Engineer: A tryptophan sits among the helices of this site on an RNA polymerase sigma factor from Flavobacteriaceae. The target sequence is: MNQMEQEKLFMDWFDKYQGVIIKIARSFTSSADDFDDLYQEIIIQIWKSTVYFRGESSAMTWVYKVAINRATLWKKRESKRLELVKSIDLPLTLLKMDDGYPDHFEYLYEGIRKLNKIDRSLILLVLDEVSHKEISQIMGLSESAVGVRIHRVKKKLLGLIKRD

The starting nanobody, numbered sequentially rather than by an antibody scheme, is: QVQLVESGGGLVQAGGSLRLSCAASGRTYGILSMGWFRQAPGKEREFVAAINLVPGTTYYADSVKGRFTISRDNAKNTVYLQMNSLKPEDTAVYYCAALKKLSGEMDPAEVDYWGQGTQVTVSS

In silico complex, binder last:
């Protein structure tokens, strides 16, 4: 694939899936600086992934997998960095909940961030109206397991938002 | 919004060098291209250089090719314009520009964000 073909494919994916990328980056971060860093890493990985896409899955499935995978790795590195800071007894006063993004649904994202990684990925896919069949392919679950887990995660998330 | 702030302009002798910087701040997600334009007195704003965030492809106006180098700090939303072998014809206000899409040579009508500009003056 030459660079012009790669740019065209990337822009098609970016135009279609930027909203998903933003949602994933928001759900794995809690400051504007961290969001910008993770978003940029995800964009770079999606670009790099274009040369490996063979059409064996939908582009949506591919982009979601790449984004979630990168966000997961980023979160592991961030957790190790925070453990190092704690181990040397530094103050954590610079960890701010700065959402730089006005959003009518901030309570929803607060609830989503409290979910484990699997449930978080699942609900983000549901919010983007991804079919249960496609979710099963992305998550590596059977369609019946997807349905059961979606129901459970929606119920859990509703409780988290209501502050029960 | 996004705010673009240029720095590094000034007065320099012909044959000299300057390095311009442009820092983007605010909600910078979605910016995929950054670049530089310049405007001399009485002239239209003209394209100088651009860089795509991915994969880092650079584009130059013919008048600066081989003399100017655009680069980007991936850790920050900052681009640089290294200007070497400066000529009196390079005298202009230099403007940082950003786009929410990949682009080759930037069209000023498509630019999403402009900086305030920094003066570069090349004396003979």

How do they meet?

Analyst: That tryptophan, Trp47, forms a hydrophobic patch with the target's Phe10, Ile43 and Ile44, covered by the binder's CDR2 loop. CDR3 lies against target Glu7, Phe10 and Met11, while CDR1 reaches Phe14, Phe35 and Tyr39. Every structure and binding change here is a computational prediction, not an observation.

Engineer: With that nanobody as the baseline, what do Arg27Gly, Thr28Ser and Tyr59Phe do?

Analyst: The original residues only graze the target: Arg27 at Pro102, Thr28 at Asp36, and Tyr59 at Gln3 and Glu7. Computed binding goes down, and the mutant has no reliable pose. Glycine may loosen CDR1, but the edits cannot be judged separately.

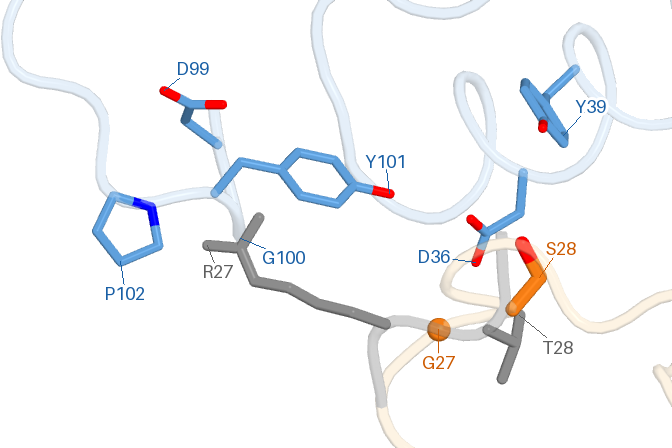
Arg27Gly and Thr28Ser are overlaid on the baseline pose, with old side chains gray, new ones orange, and target residues, including Asp36 and Pro102, blue. Here and below, any dashes link polar atoms that lie close in one sampled model; the discussion ignores those that don't recur across predictions.

Engineer: What about Thr57Ser with Lys101Arg?

Analyst: Thr57 hydrogen-bonds to target Gln3, and Lys101 brushes target Met11. Predicted affinity increases, so both edits enter the baseline. Serine keeps the hydrogen bond and arginine rests against Met11, although binder Val54 loses target Ile43. Arginine's broader contact may explain the gain, but neither edit is tested alone.

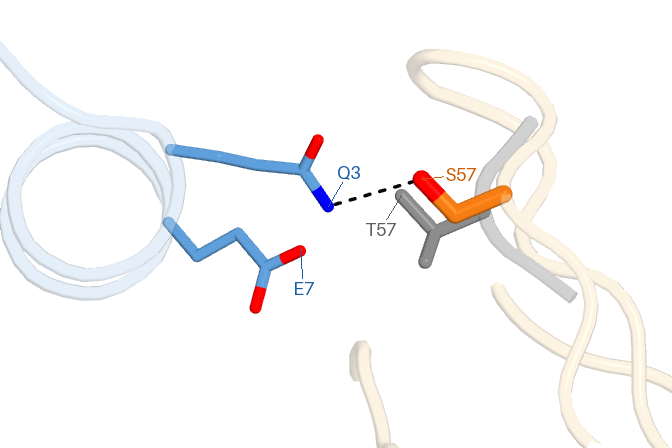
Thr57Ser is shown with target Gln3 and Glu7.

Engineer: And Asn52Leu, Leu53Ala and Pro55Met, all in CDR2?

Analyst: Asn52 lightly touches target Glu7, while Leu53 and Pro55 lie against target Gln40 and Trp47. The predicted loss is large, with no dependable pose to inspect. Changing these close neighbours together may distort the loop that covers the hydrophobic patch.

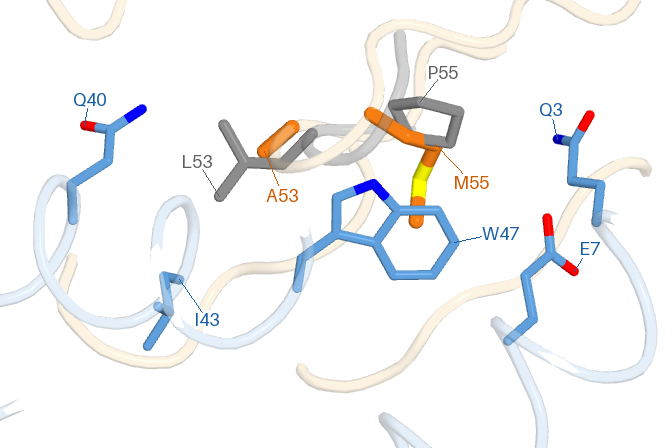
Pro55Met and Leu53Ala are shown with target Gln40, Ile43 and Trp47.

Engineer: How does Val54Leu with Ser103Pro fare?

Analyst: Val54 contacts target Phe10, Ile44 and Trp47, and Ser103 has no lasting partner. Computed binding goes down. Leucine adds target Ile43, and binder Arg27 and Tyr59 gain polar contacts, but binder Tyr29, Leu32 and Leu53 lose target Ile22, Met11 and Gln40, respectively. That mixture does not settle the cause. Proline, also without a partner, may constrain CDR3 unfavorably.

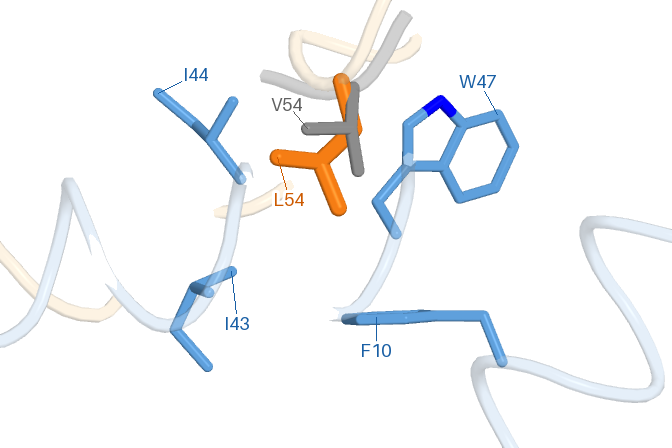
Val54Leu is shown with target Phe10, Ile43, Ile44 and Trp47.

Engineer: Suppose Val54Leu comes with Pro55Gly and Leu99Ala.

Analyst: Val54 sits on the same patch, Pro55 leans on target Trp47, and Leu99 makes no consistent contact. This is a predicted gain, and the mutant becomes the baseline. Leu54 again reaches target Ile43, Gly55 only skims Trp47, and binder Arg27 forms a salt bridge with target Asp36. The previous mutant also has the Ile43 contact and that bridge, so they cannot be the whole explanation. Perhaps glycine's flexibility helps leucine settle.

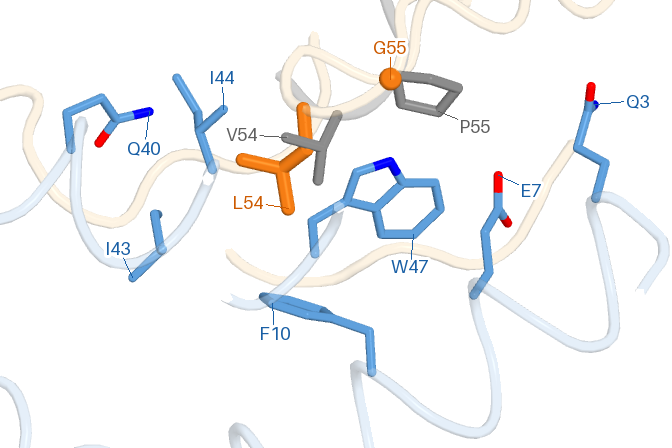
Val54Leu and Pro55Gly are shown with target Phe10, Ile43, Ile44 and Trp47.

Engineer: What happens with Arg101Leu and Leu102Ile?

Analyst: Arg101 now lies along target Met11 and pairs with Asp15, while Leu102 contacts target Glu7, Phe10, Met11 and Trp47. Predicted affinity decreases sharply. Leu101 loses the salt bridge and hardly reaches Met11, and Ile102 loses both aromatic partners. Removing the charge and moving the branch nearer the backbone probably both contribute.

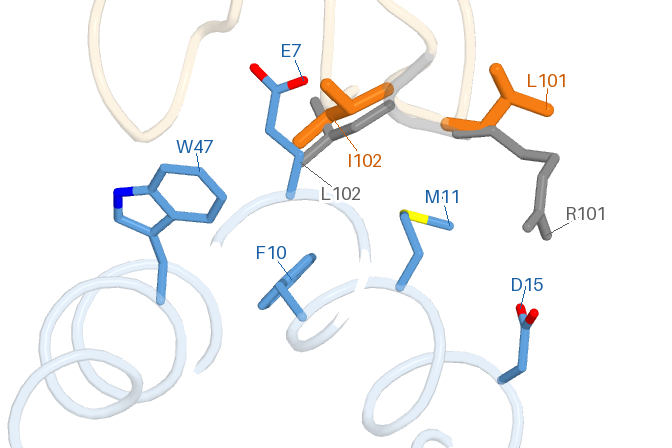
Leu102Ile and Arg101Leu are shown with target Phe10, Met11, Asp15 and Trp47.

Engineer: How about Gly30Leu, Leu54Val and Thr58Val?

Analyst: Gly30 grazes target Tyr39 and Gln40, Leu54 covers the hydrophobic patch, and Thr58 has no regular partner. The result is a predicted loss. Val54 keeps leucine's partners, neither Leu30 nor Val58 engages the target, and binder Arg27 loses its bridge to target Asp36. The missing bridge or valine's smaller bulk could be responsible.

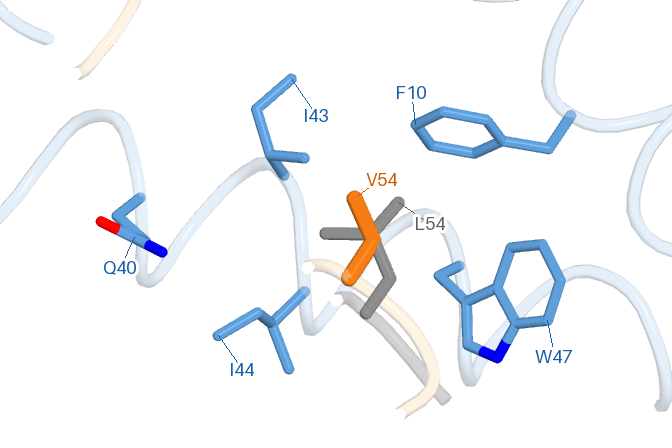
Leu54Val is shown with target Phe10, Ile43, Ile44 and Trp47.

Engineer: And Leu54Val alongside Ile31Thr?

Analyst: Leu54 is on the patch, and Ile31 just reaches target Gln40. Computed binding goes down. Both replacements keep the same partners, so the contacts do not explain it. Two losing mutants sharing Leu54Val suggest that leucine fills this space better in the current loop, though neither isolates it.

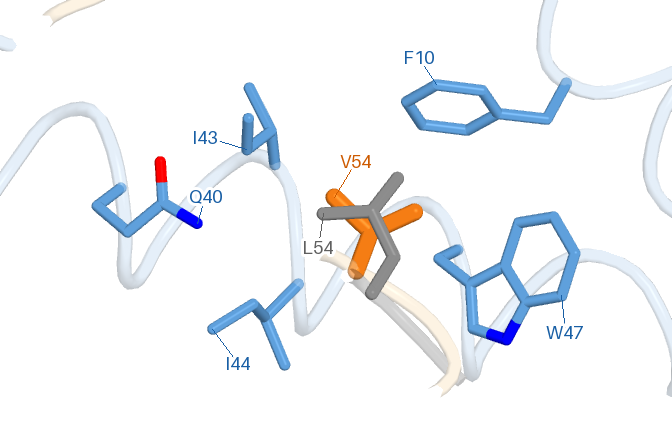
Leu54Val appears among target Phe10, Gln40, Ile43, Ile44 and Trp47.

Engineer: What comes of Arg27Lys, Thr58Ile and Tyr59Phe?

Analyst: Arg27 bridges to target Asp36, Thr58 has no stable contact, and Tyr59 now hydrogen-bonds to target Gln3 and Glu7. There is a large predicted loss. Lysine leaves Asp36 and merely brushes target Asp99, while Ile58 and Phe59 hold no steady contact. Positive charge alone seems insufficient for that bridge, and phenylalanine lacks the hydroxyl for tyrosine's hydrogen bonds.

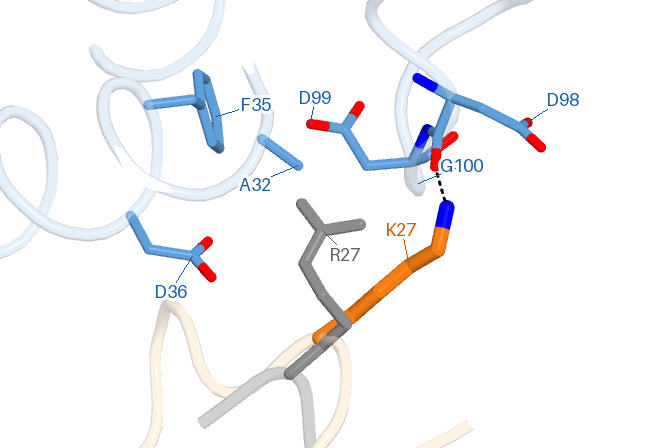
Arg27Lys is shown with target Phe35, Asp36 and Asp99.

Engineer: What do Ser33Ala and Lys100Asn do?

Analyst: Ser33 has no persistent contact, and Lys100 skims target Met11 and Phe14. Computed binding goes up, and both edits join the baseline. Ala33 still has no partner, and Asn100 only grazes Phe14. Elsewhere, binder Tyr29 and Tyr59 settle against target Gln40 and Glu7, while binder Leu32 loses Met11. The benefit may be indirect, through loop positioning.

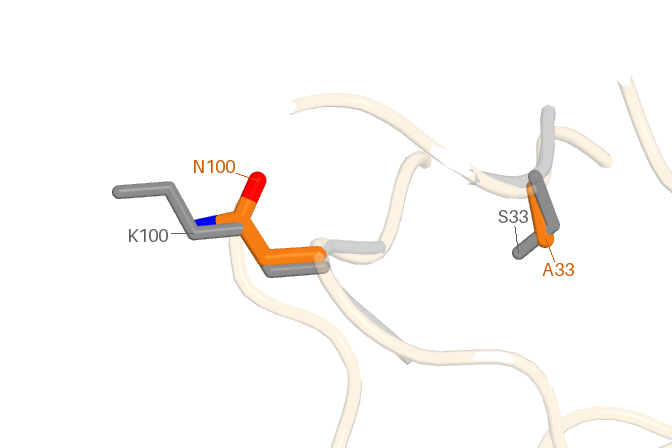
Lys100Asn and Ser33Ala are shown with no target residue near enough to draw.

Engineer: What about Leu54Glu with Tyr59Gly?

Analyst: Leu54 occupies the hydrophobic patch, and Tyr59 both rests on and hydrogen-bonds to target Glu7. Predicted affinity decreases greatly, and no trustworthy pose emerges. Burying a carboxylate among nonpolar side chains is probably costly, and glycine removes tyrosine's ring and hydroxyl together.

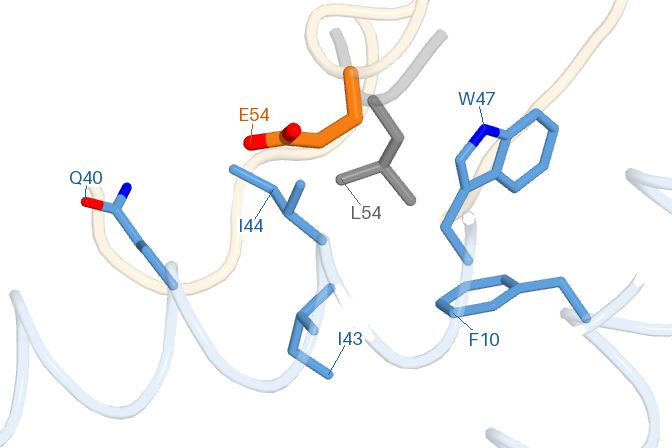
Leu54Glu is overlaid on the baseline pose beside target Phe10, Ile43, Ile44 and Trp47.

Engineer: And Leu32Lys with Leu102Phe?

Analyst: Leu32 lies against target Phe14, and Leu102 sits among target Glu7, Phe10, Met11 and Trp47. Computed binding goes down steeply, leaving the mutant's placement uncertain. Lysine would put a charge against a nonpolar surface, and phenylalanine may be too bulky for leucine's space.

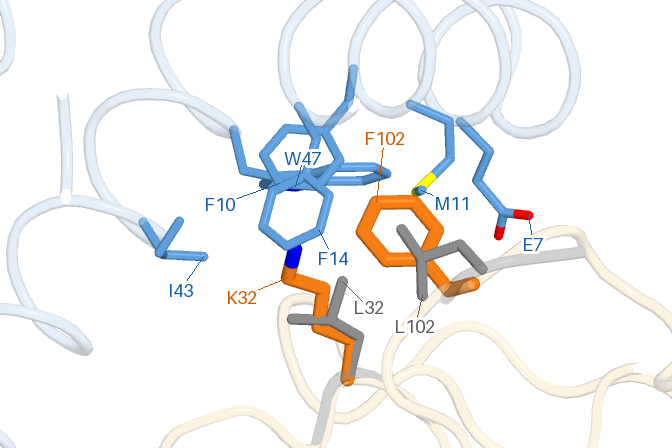
Leu102Phe and Leu32Lys are overlaid on the baseline pose beside target Phe10, Met11, Phe14 and Trp47.

Engineer: How do Tyr29Phe and Ser57Tyr fare?

Analyst: Tyr29 contacts target Phe35, Asp36, Tyr39 and Gln40, and Ser57 hydrogen-bonds to target Gln3. They bring a large predicted loss. Phe29 loses Gln40, while Tyr57 reaches target Trp47 and still touches Gln3, but without the hydrogen bond. Binder Tyr59 and Leu102 also stop packing against target Glu7, so the larger residue at 57 may be displacing its neighbours.

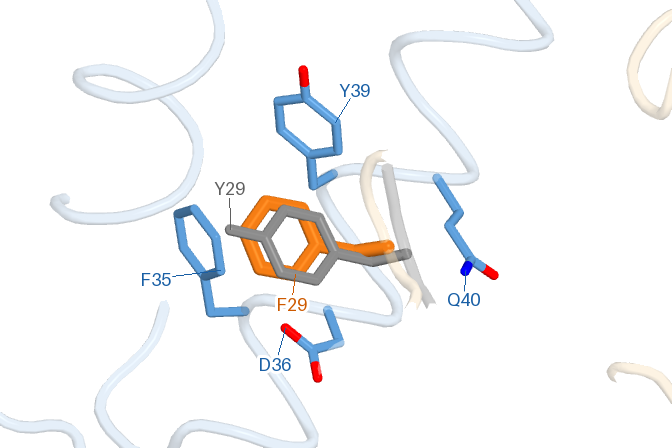
Tyr29Phe is shown with target Phe35, Asp36, Tyr39 and Gln40.

Engineer: What if the edits are Tyr29Trp and Asn52Tyr?

Analyst: Tyr29 has those same partners, and Asn52 now hydrogen-bonds to target Glu7. Predicted affinity decreases substantially. Trp29 trades target Gln40 for Ile22. Tyr52 presses against Glu7 without the hydrogen bond, binder Tyr59 and Leu102 lose their packing there, and binder Ser57 loses its packing against target Gln3. A bulky ring plausibly disrupts this polar cluster, though tryptophan may share the blame.

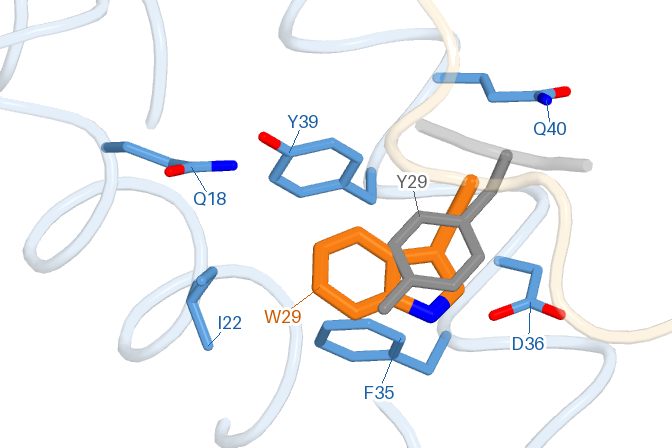
Tyr29Trp is shown with target Ile22, Phe35, Asp36, Tyr39 and Gln40.

Engineer: And Arg27Tyr with Gly104Glu?

Analyst: Arg27 pairs with target Asp36, and the backbone of Gly104 hydrogen-bonds to target Glu7. Computed binding goes down a long way. Both interactions disappear: Tyr27 lies against the target's Tyr101, and Glu104 only brushes target Met4. Tyrosine cannot replace a salt bridge, and Glu7 may repel the new glutamate.

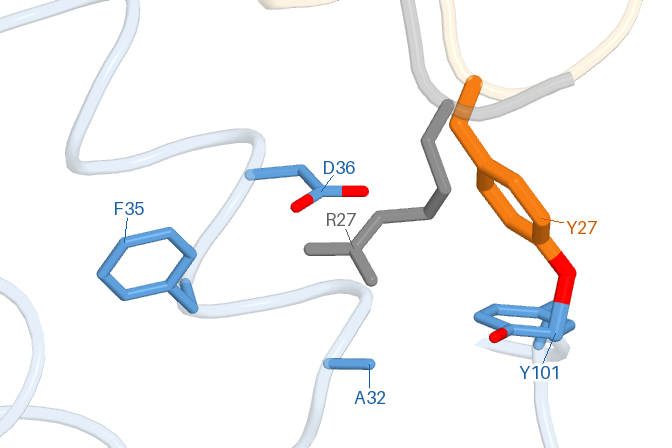
Arg27Tyr is shown with target Phe35, Asp36 and Tyr101.

Engineer: Which design comes out best overall?

Analyst: The one carrying Ser33Ala, Val54Leu, Pro55Gly, Thr57Ser, Leu99Ala, Lys100Asn and Lys101Arg. It shows a large predicted gain over the start, with a confidently modelled interface. Its sequence is: QVQLVESGGGLVQAGGSLRLSCAASGRTYGILAMGWFRQAPGKEREFVAAINLLGGSTYYADSVKGRFTISRDNAKNTVYLQMNSLKPEDTAVYYCAAANRLSGEMDPAEVDYWGQGTQVTVSS

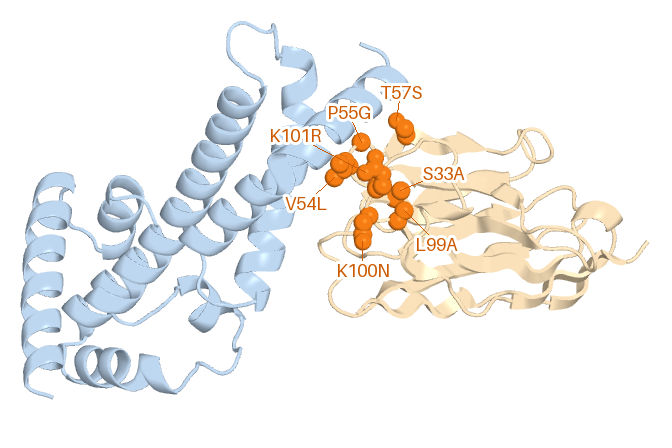
The whole final complex is shown with the target pale blue, the binder pale orange, and side chains that differ from the start as orange spheres.

Engineer: So what does this target want from a binder?

Analyst: The predictions favor a centre of leucines: binder Leu54 on target Phe10, Ile43, Ile44 and Trp47, Leu102 on target Phe10, Met11 and Trp47, and Leu32 on target Phe14. Beside them, binder Tyr29 spreads across target Phe35, Asp36, Tyr39 and Gln40.

Around that centre, they favor arginines at binder positions 27 and 101, paired with target Asp36 and Asp15. They also favor hydrogen bonds to target Glu7 from binder Asn52, Tyr59 and the Gly104 backbone, and a small hydroxyl side chain at 57 for target Gln3.

They disfavor charges at binder positions 32 and 54, a reshaped side chain at 102, large rings at 52 and 57, an acid at 104, and loss of the hydroxyls at 29 and 59. Because the edits come in groups, each preference is an inference, but even swaps that look conservative, such as arginine to lysine or leucine to isoleucine, deserve caution here.